# Design review: a minibinder for a cyanobacterial NUDIX protein

The target was a NUDIX domain-containing protein from Cyanophyceae.

Target sequence: MSDTQPISSIPGPPLRVAVVALFVDGDEVLMLHQVSPPEPDCWDLPGGGLEPMEPILTGLRREVWEETGIQDFQCDRLLTVFEQFFPNADAPISHTIHLIHQCTLPVRPAMLQGDPTEVGPEGIQWRAIANLRQEDCSARAWAALRALGRVA

Starting binder sequence: NEEEDELIEELIELLRELAEAIREKDVDEIIRVGIEIVRVLMKLMGEDPGLEEILEELKRAADNPNFKAFDGIIYRDRLKRYYKKLMRKRRAQ

All structures and effects of sequence changes were computed predictions, not measurements.

(1) The first mutant made p.Arg16Val + p.Arg81Trp + p.Arg88His in the starting binder, the initial reference. Binder Arg16 had hydrogen-bonded to the backbone of target Pro116 and Val119, binder Arg81 had sat near target Arg16, and binder Arg88 had formed salt bridges with target Glu51 and Glu66. With these swaps, the reference was predicted to remain by far the better binder. The mutant could not be placed reliably, so losing those polar contacts was only a possible cause.

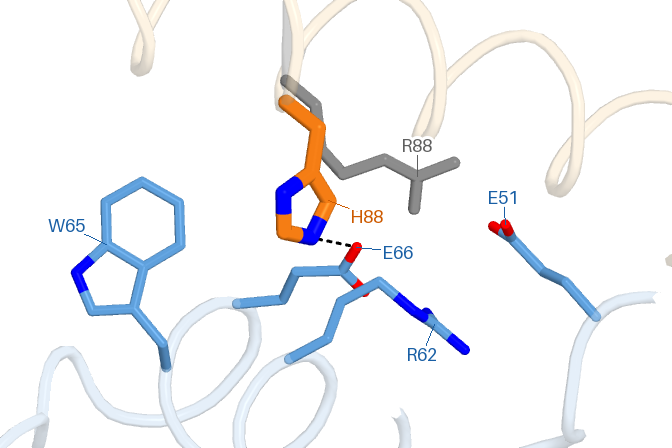
The p.Arg88His swap beside target Glu51, Arg62, Trp65 and Glu66, with the old side chain gray, the new one orange and target residues blue. Each close-up shows one of several predicted models, with close polar atoms joined by dashes; only those that persist from model to model count as bonds in the text.

(2) In p.Ile12Lys + p.Arg23Trp + p.Ile73Met, the original residues had rested on target loops: the first on Pro116 and Thr117, the second on Pro40, the third on Pro37 and Pro38. The combination appeared inconsequential for predicted binding and was not kept. In a shifted pose, binder Trp23 met target Pro37, Pro38 and Phe86, and binder Met73 met target Arg16 and Ile93. This packing may have offset the loss of binder Arg16's backbone hydrogen bonds.

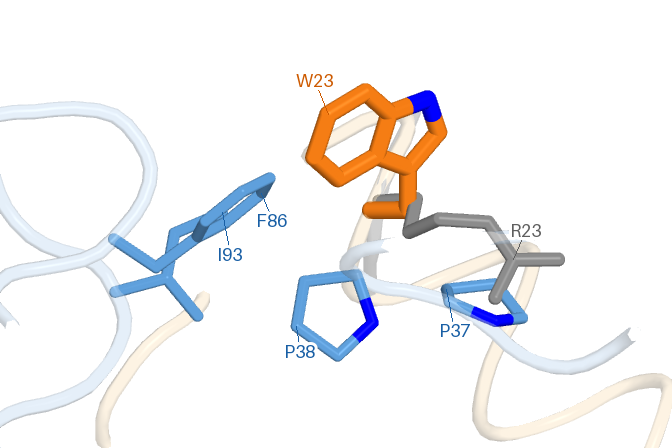
The p.Arg23Trp swap with target Pro37, Pro38, Phe86 and Ile93, the old binder overlaid on the new pose.

(3) Next, p.Leu15Gly + p.Arg16Gln + p.Phe70Tyr replaced a leucine lying against target Thr117, the backbone-binding arginine, and a phenylalanine against target Pro87 and Ile93. Compared with the reference, its computed binding was judged far worse. No dependable pose emerged to explain this, although glycine could have destabilized binder helix 1.

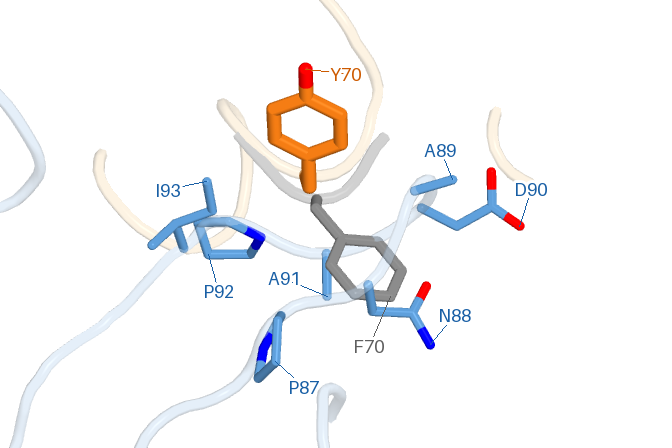
The p.Phe70Tyr swap beside the target stretch from Pro87 to Ile93.

(4) Before p.Ala19Met + p.Arg23Glu + p.Asp77Ala, binder Ala19 and Arg23 had contacted target Pro37 and Pro40 respectively, while binder Asp77 had grazed target Arg16. With all three included, the binder was expected to underperform the reference. Its placement was uncertain, but methionine may have crowded the proline-rich loop, or glutamate repelled target Asp41.

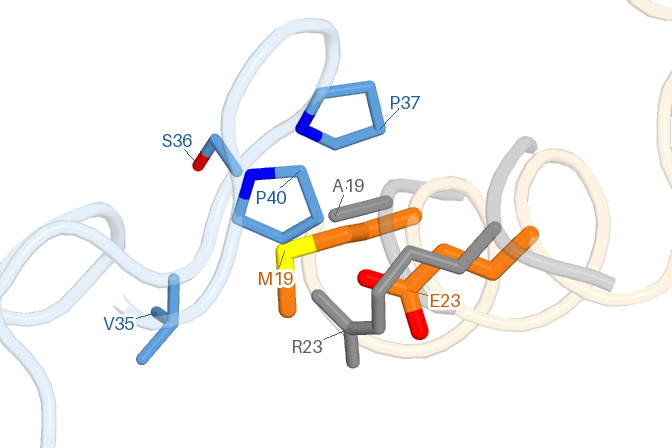
The p.Ala19Met + p.Arg23Glu swaps with target Val35, Ser36, Pro37 and Pro40.

(5) Both swaps in p.Asp71Tyr + p.Arg76Tyr lay on binder helix 4. The aspartate had brushed target Ile93, and the arginine had bonded to target Ser36, Glu118 and the Thr117 backbone. Once they were made, the reference was predicted to be outperformed, and this mutant replaced it. Binder Tyr71 packed against target Ile10 and Ile93, while binder Tyr76 kept the hydrogen bond to target Ser36 and leaned on Pro37. An aromatic ring plausibly suited the isoleucines better than a carboxylate, though neither swap was tested alone.

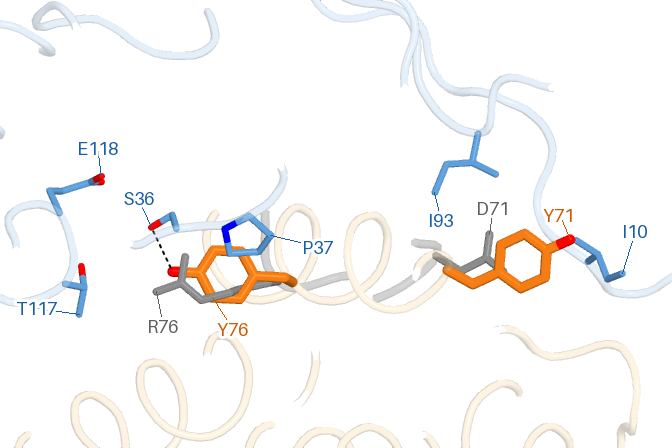
The p.Asp71Tyr + p.Arg76Tyr swaps with target Ile10, Ser36, Pro37, Ile93, Thr117 and Glu118.

(6) In p.Ala19Ser + p.Lys85Ile + p.Arg88Tyr, the alanine had lightly touched target Val35 and Pro37, and the lysine target Glu51. The arginine had bridged target Glu51 and Glu66 beside Arg62. The swaps appeared neutral for modelled binding, and the reference stayed. Binder Ser19 made only marginal contact, and Ile85 and Tyr88 nothing lasting, suggesting that those salt bridges were dispensable here.

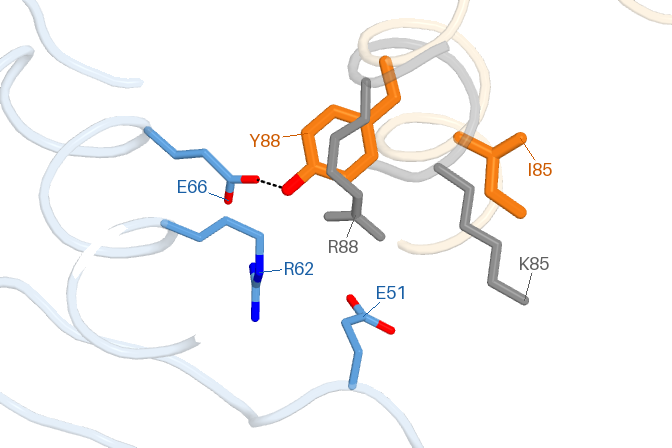
The p.Lys85Ile + p.Arg88Tyr swaps with target Glu51, Arg62 and Glu66.

(7) The mutant p.Lys68Glu + p.Lys80Ile changed a loop lysine with no stable partner and a helix 4 lysine bonded to target Glu118 and the Thr117 backbone. Set against the reference, its predicted binding was judged much worse. Binder Glu68 remained unengaged and Ile80 merely skimmed target Thr117, making the lost polar bonds the likelier cause.

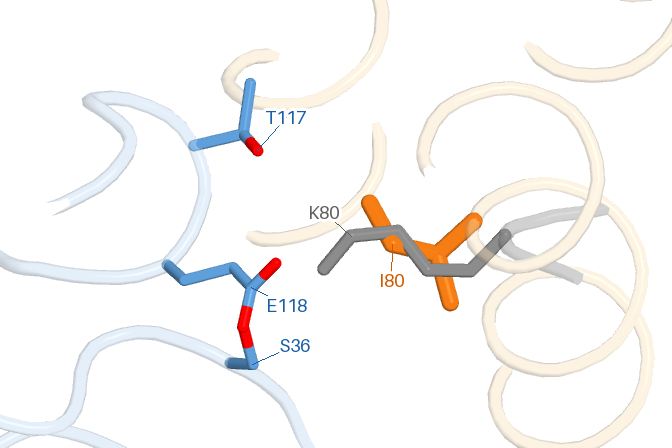
The p.Lys80Ile swap with target Ser36, Thr117 and Glu118.

(8) The pair p.Glu57Asp + p.Lys80Glu shortened a helix 3 residue that had grazed target Pro11 and reversed the charge facing target Glu118. As long as it carried both, the binder was expected to trail the reference badly. Binder Asp57 brushed target Ser8, while binder Glu80 sat near target Glu118, probably turning attraction into repulsion.

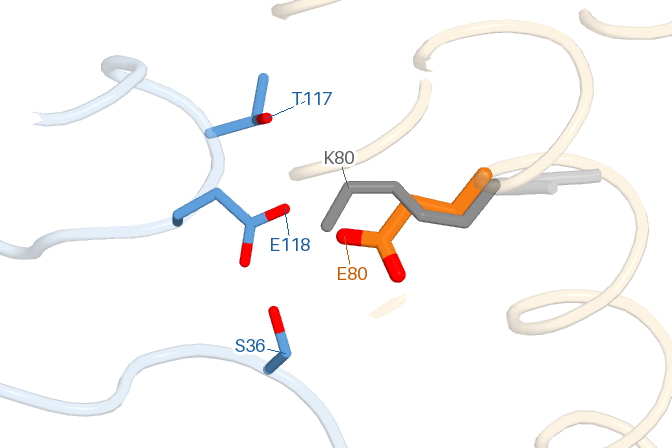
The p.Lys80Glu swap with target Ser36, Thr117 and Glu118.

(9) In p.Arg23Lys + p.Asp77Arg, the outgoing arginine had engaged target Pro40 and Asp41, and the aspartate had formed a salt bridge with target Arg16. With these changes, the reference was predicted to be surpassed, and both were carried forward. Binder Lys23 preserved the existing contacts. Binder Arg77 lay against target Arg16 despite their like charges and hydrogen-bonded to target Ser94, so its longer reach may have outweighed the lost salt bridge.

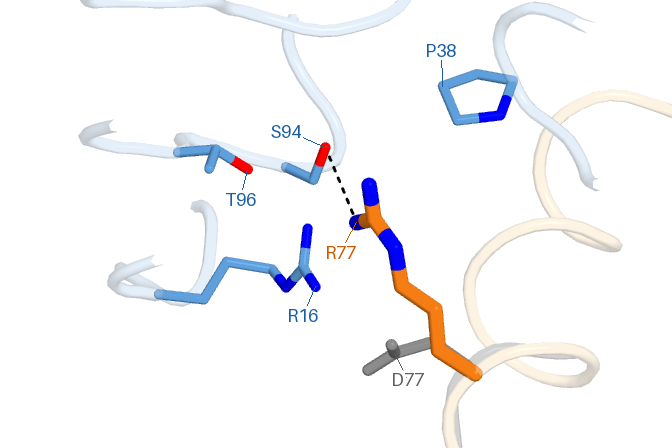
The p.Asp77Arg swap with target Arg16, Pro38, Ser94 and Thr96.

(10) The swaps p.Tyr76Lys + p.Arg77Ala + p.Tyr83Gln replaced side chains that had combined packing with hydrogen bonds to target Ser36, Ser94 and Asp115, respectively. They appeared severely detrimental to predicted binding. No trustworthy pose resulted; disturbing so much of binder helix 4 was a plausible cause, but the blame could not be divided.

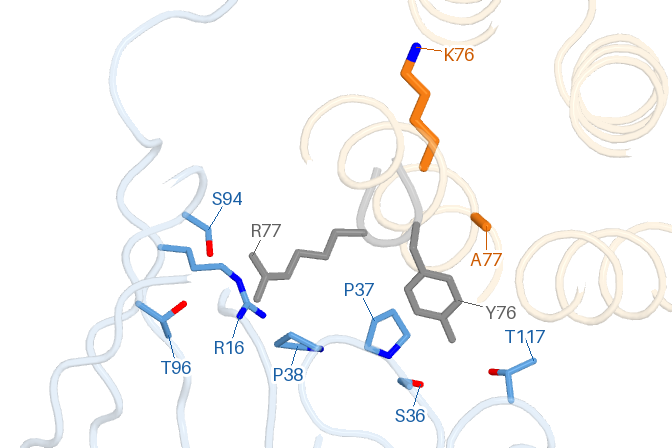
The p.Tyr76Lys + p.Arg77Ala swaps, overlaid on the reference pose, with target Arg16, Ser36, Pro37, Ser94 and Thr117.

(11) The mutant p.Lys23Arg + p.Tyr71Asp restored starting residues where lysine had contacted target Pro40 and Asp41, and tyrosine target Ile10 and Ile93. Its computed binding was judged worse than the reference's. Binder Arg23 kept the same partners, whereas Asp71 scarcely reached target Ile93, which also lost contact with binder Ile74. This pointed to lost hydrophobic packing.

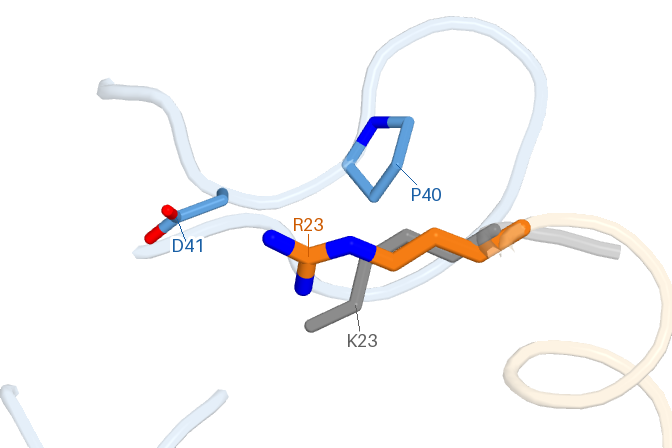
The p.Lys23Arg swap with target Pro40 and Asp41.

(12) In p.Phe70Gly + p.Arg77Lys + p.Lys80Arg, the outgoing residues had respectively contacted target Pro87 and Ile93, Arg16 and Ser94, and Thr117 and Glu118. With these included, the binder was predicted to fall far short of the reference. Binder Arg80 still paired with target Glu118, but binder Gly70 offered little packing, and binder Lys77 stayed near target Arg16 without bonding to Ser94. Either loss, or glycine's flexibility within a helix, could have contributed.

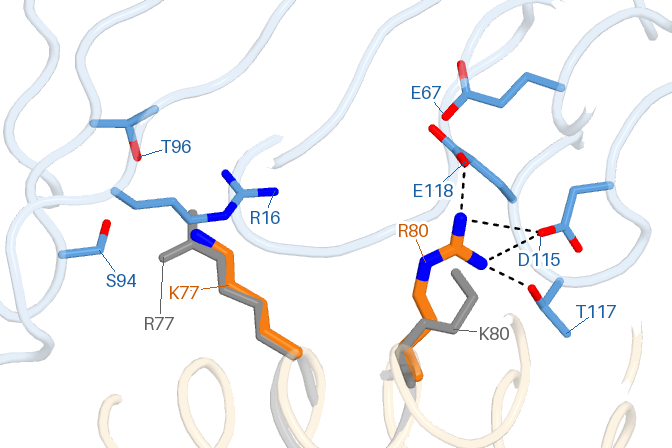
The p.Arg77Lys + p.Lys80Arg swaps with target Arg16, Ser94, Asp115, Thr117 and Glu118.

(13) The mutant p.Lys25Gly + p.Phe70Asp + p.Tyr76Arg altered an unengaged loop lysine, the phenylalanine on target Pro87 and Ile93, and the tyrosine on target Ser36 and Pro37. With these swaps, the reference was expected to be outperformed, and the mutant took its place. The pose shifted: binder Asp70 met target Phe86, binder Arg76 bonded to target Ser36, Thr117 and Glu118, and binder Arg16 regained the target Val119 backbone. Binder Gly25 had no stable partner. The reseating may have mattered more than any single swap.

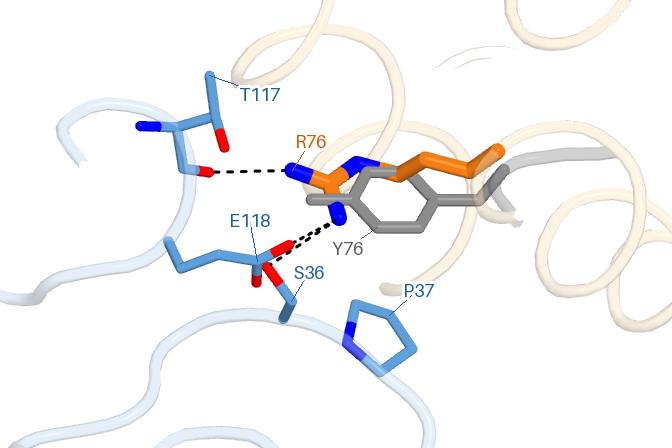
The p.Tyr76Arg swap with target Ser36, Pro37, Thr117 and Glu118.

(14) The pair p.Lys68Arg + p.Arg76Tyr changed another unengaged loop lysine and the arginine bonded to target Ser36, Thr117 and Glu118. It appeared to make little difference to predicted binding and was not adopted. Binder Arg68 grazed target Pro87, Ala91 and Ile93. Binder Tyr76 kept the bond to the target Thr117 backbone and rested on Ser36 and Pro37, so packing may have compensated for the missing salt bridge.

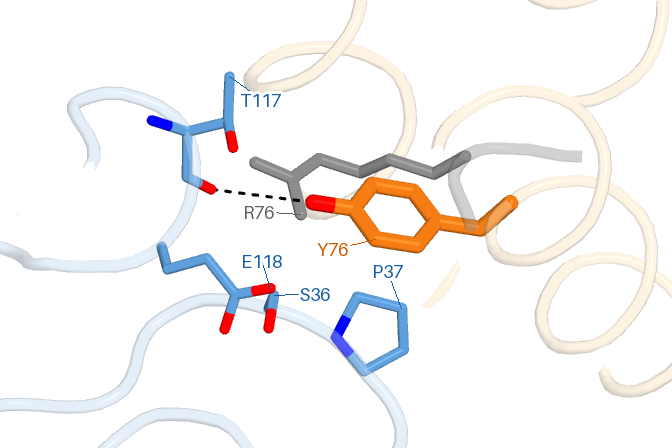
The p.Arg76Tyr swap with target Ser36, Pro37, Thr117 and Glu118.

(15) In p.Arg77Lys + p.Arg88Phe + p.Arg91Glu, the first arginine had contacted target Arg16 and Ser94, the second target Glu51, Arg62 and Glu66, and the third target Trp65. Against the reference, modelled binding was judged worse. Binder Glu91 still touched target Trp65, binder Phe88 disengaged, and binder Lys77 remained near target Arg16 without the packing or hydrogen bond. Because mutant 6 had tolerated losing binder Arg88, position 77 was the stronger suspect.

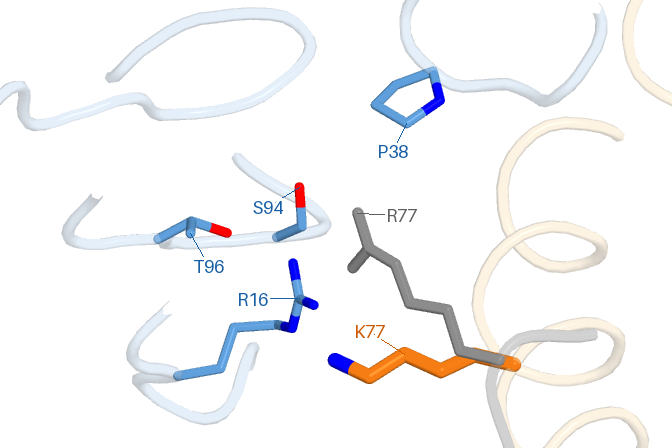
The p.Arg77Lys swap with target Arg16, Pro38, Ser94 and Thr96.

The best design was mutant 13, which differed from the start by p.Arg23Lys + p.Lys25Gly + p.Phe70Asp + p.Asp71Tyr + p.Asp77Arg. Its interface was confidently modelled, and its predicted binding was far better than the starting binder's.

Final binder sequence: NEEEDELIEELIELLRELAEAIKEGDVDEIIRVGIEIVRVLMKLMGEDPGLEEILEELKRAADNPNFKADYGIIYRRRLKRYYKKLMRKRRAQ

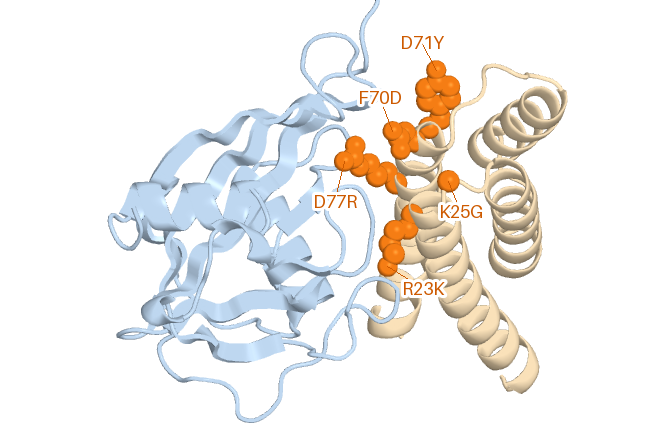
The final complex, with the target pale blue, the binder pale orange and side chains differing from the start as orange spheres.

The predictions favored an interface carried by binder helices 1 and 4. On helix 4, they preferred Lys80 beside target Thr117 and Glu118, Arg77 reaching target Ser94, and an aromatic Tyr71 on target Ile93. Binder position 76 accepted arginine or tyrosine, both large hydrogen-bond donors. On helix 1, the favored designs kept Leu15 and Arg16 facing the target loop around Thr117, a small residue at 19, and a positive one at 23 near target Asp41. Mutants with isoleucine or glutamate at binder position 80, lysine or alanine at 77, or glycine at helical positions 15 or 70 were all disfavored. These appeared to be the choices to avoid, although every swap was tested alongside others.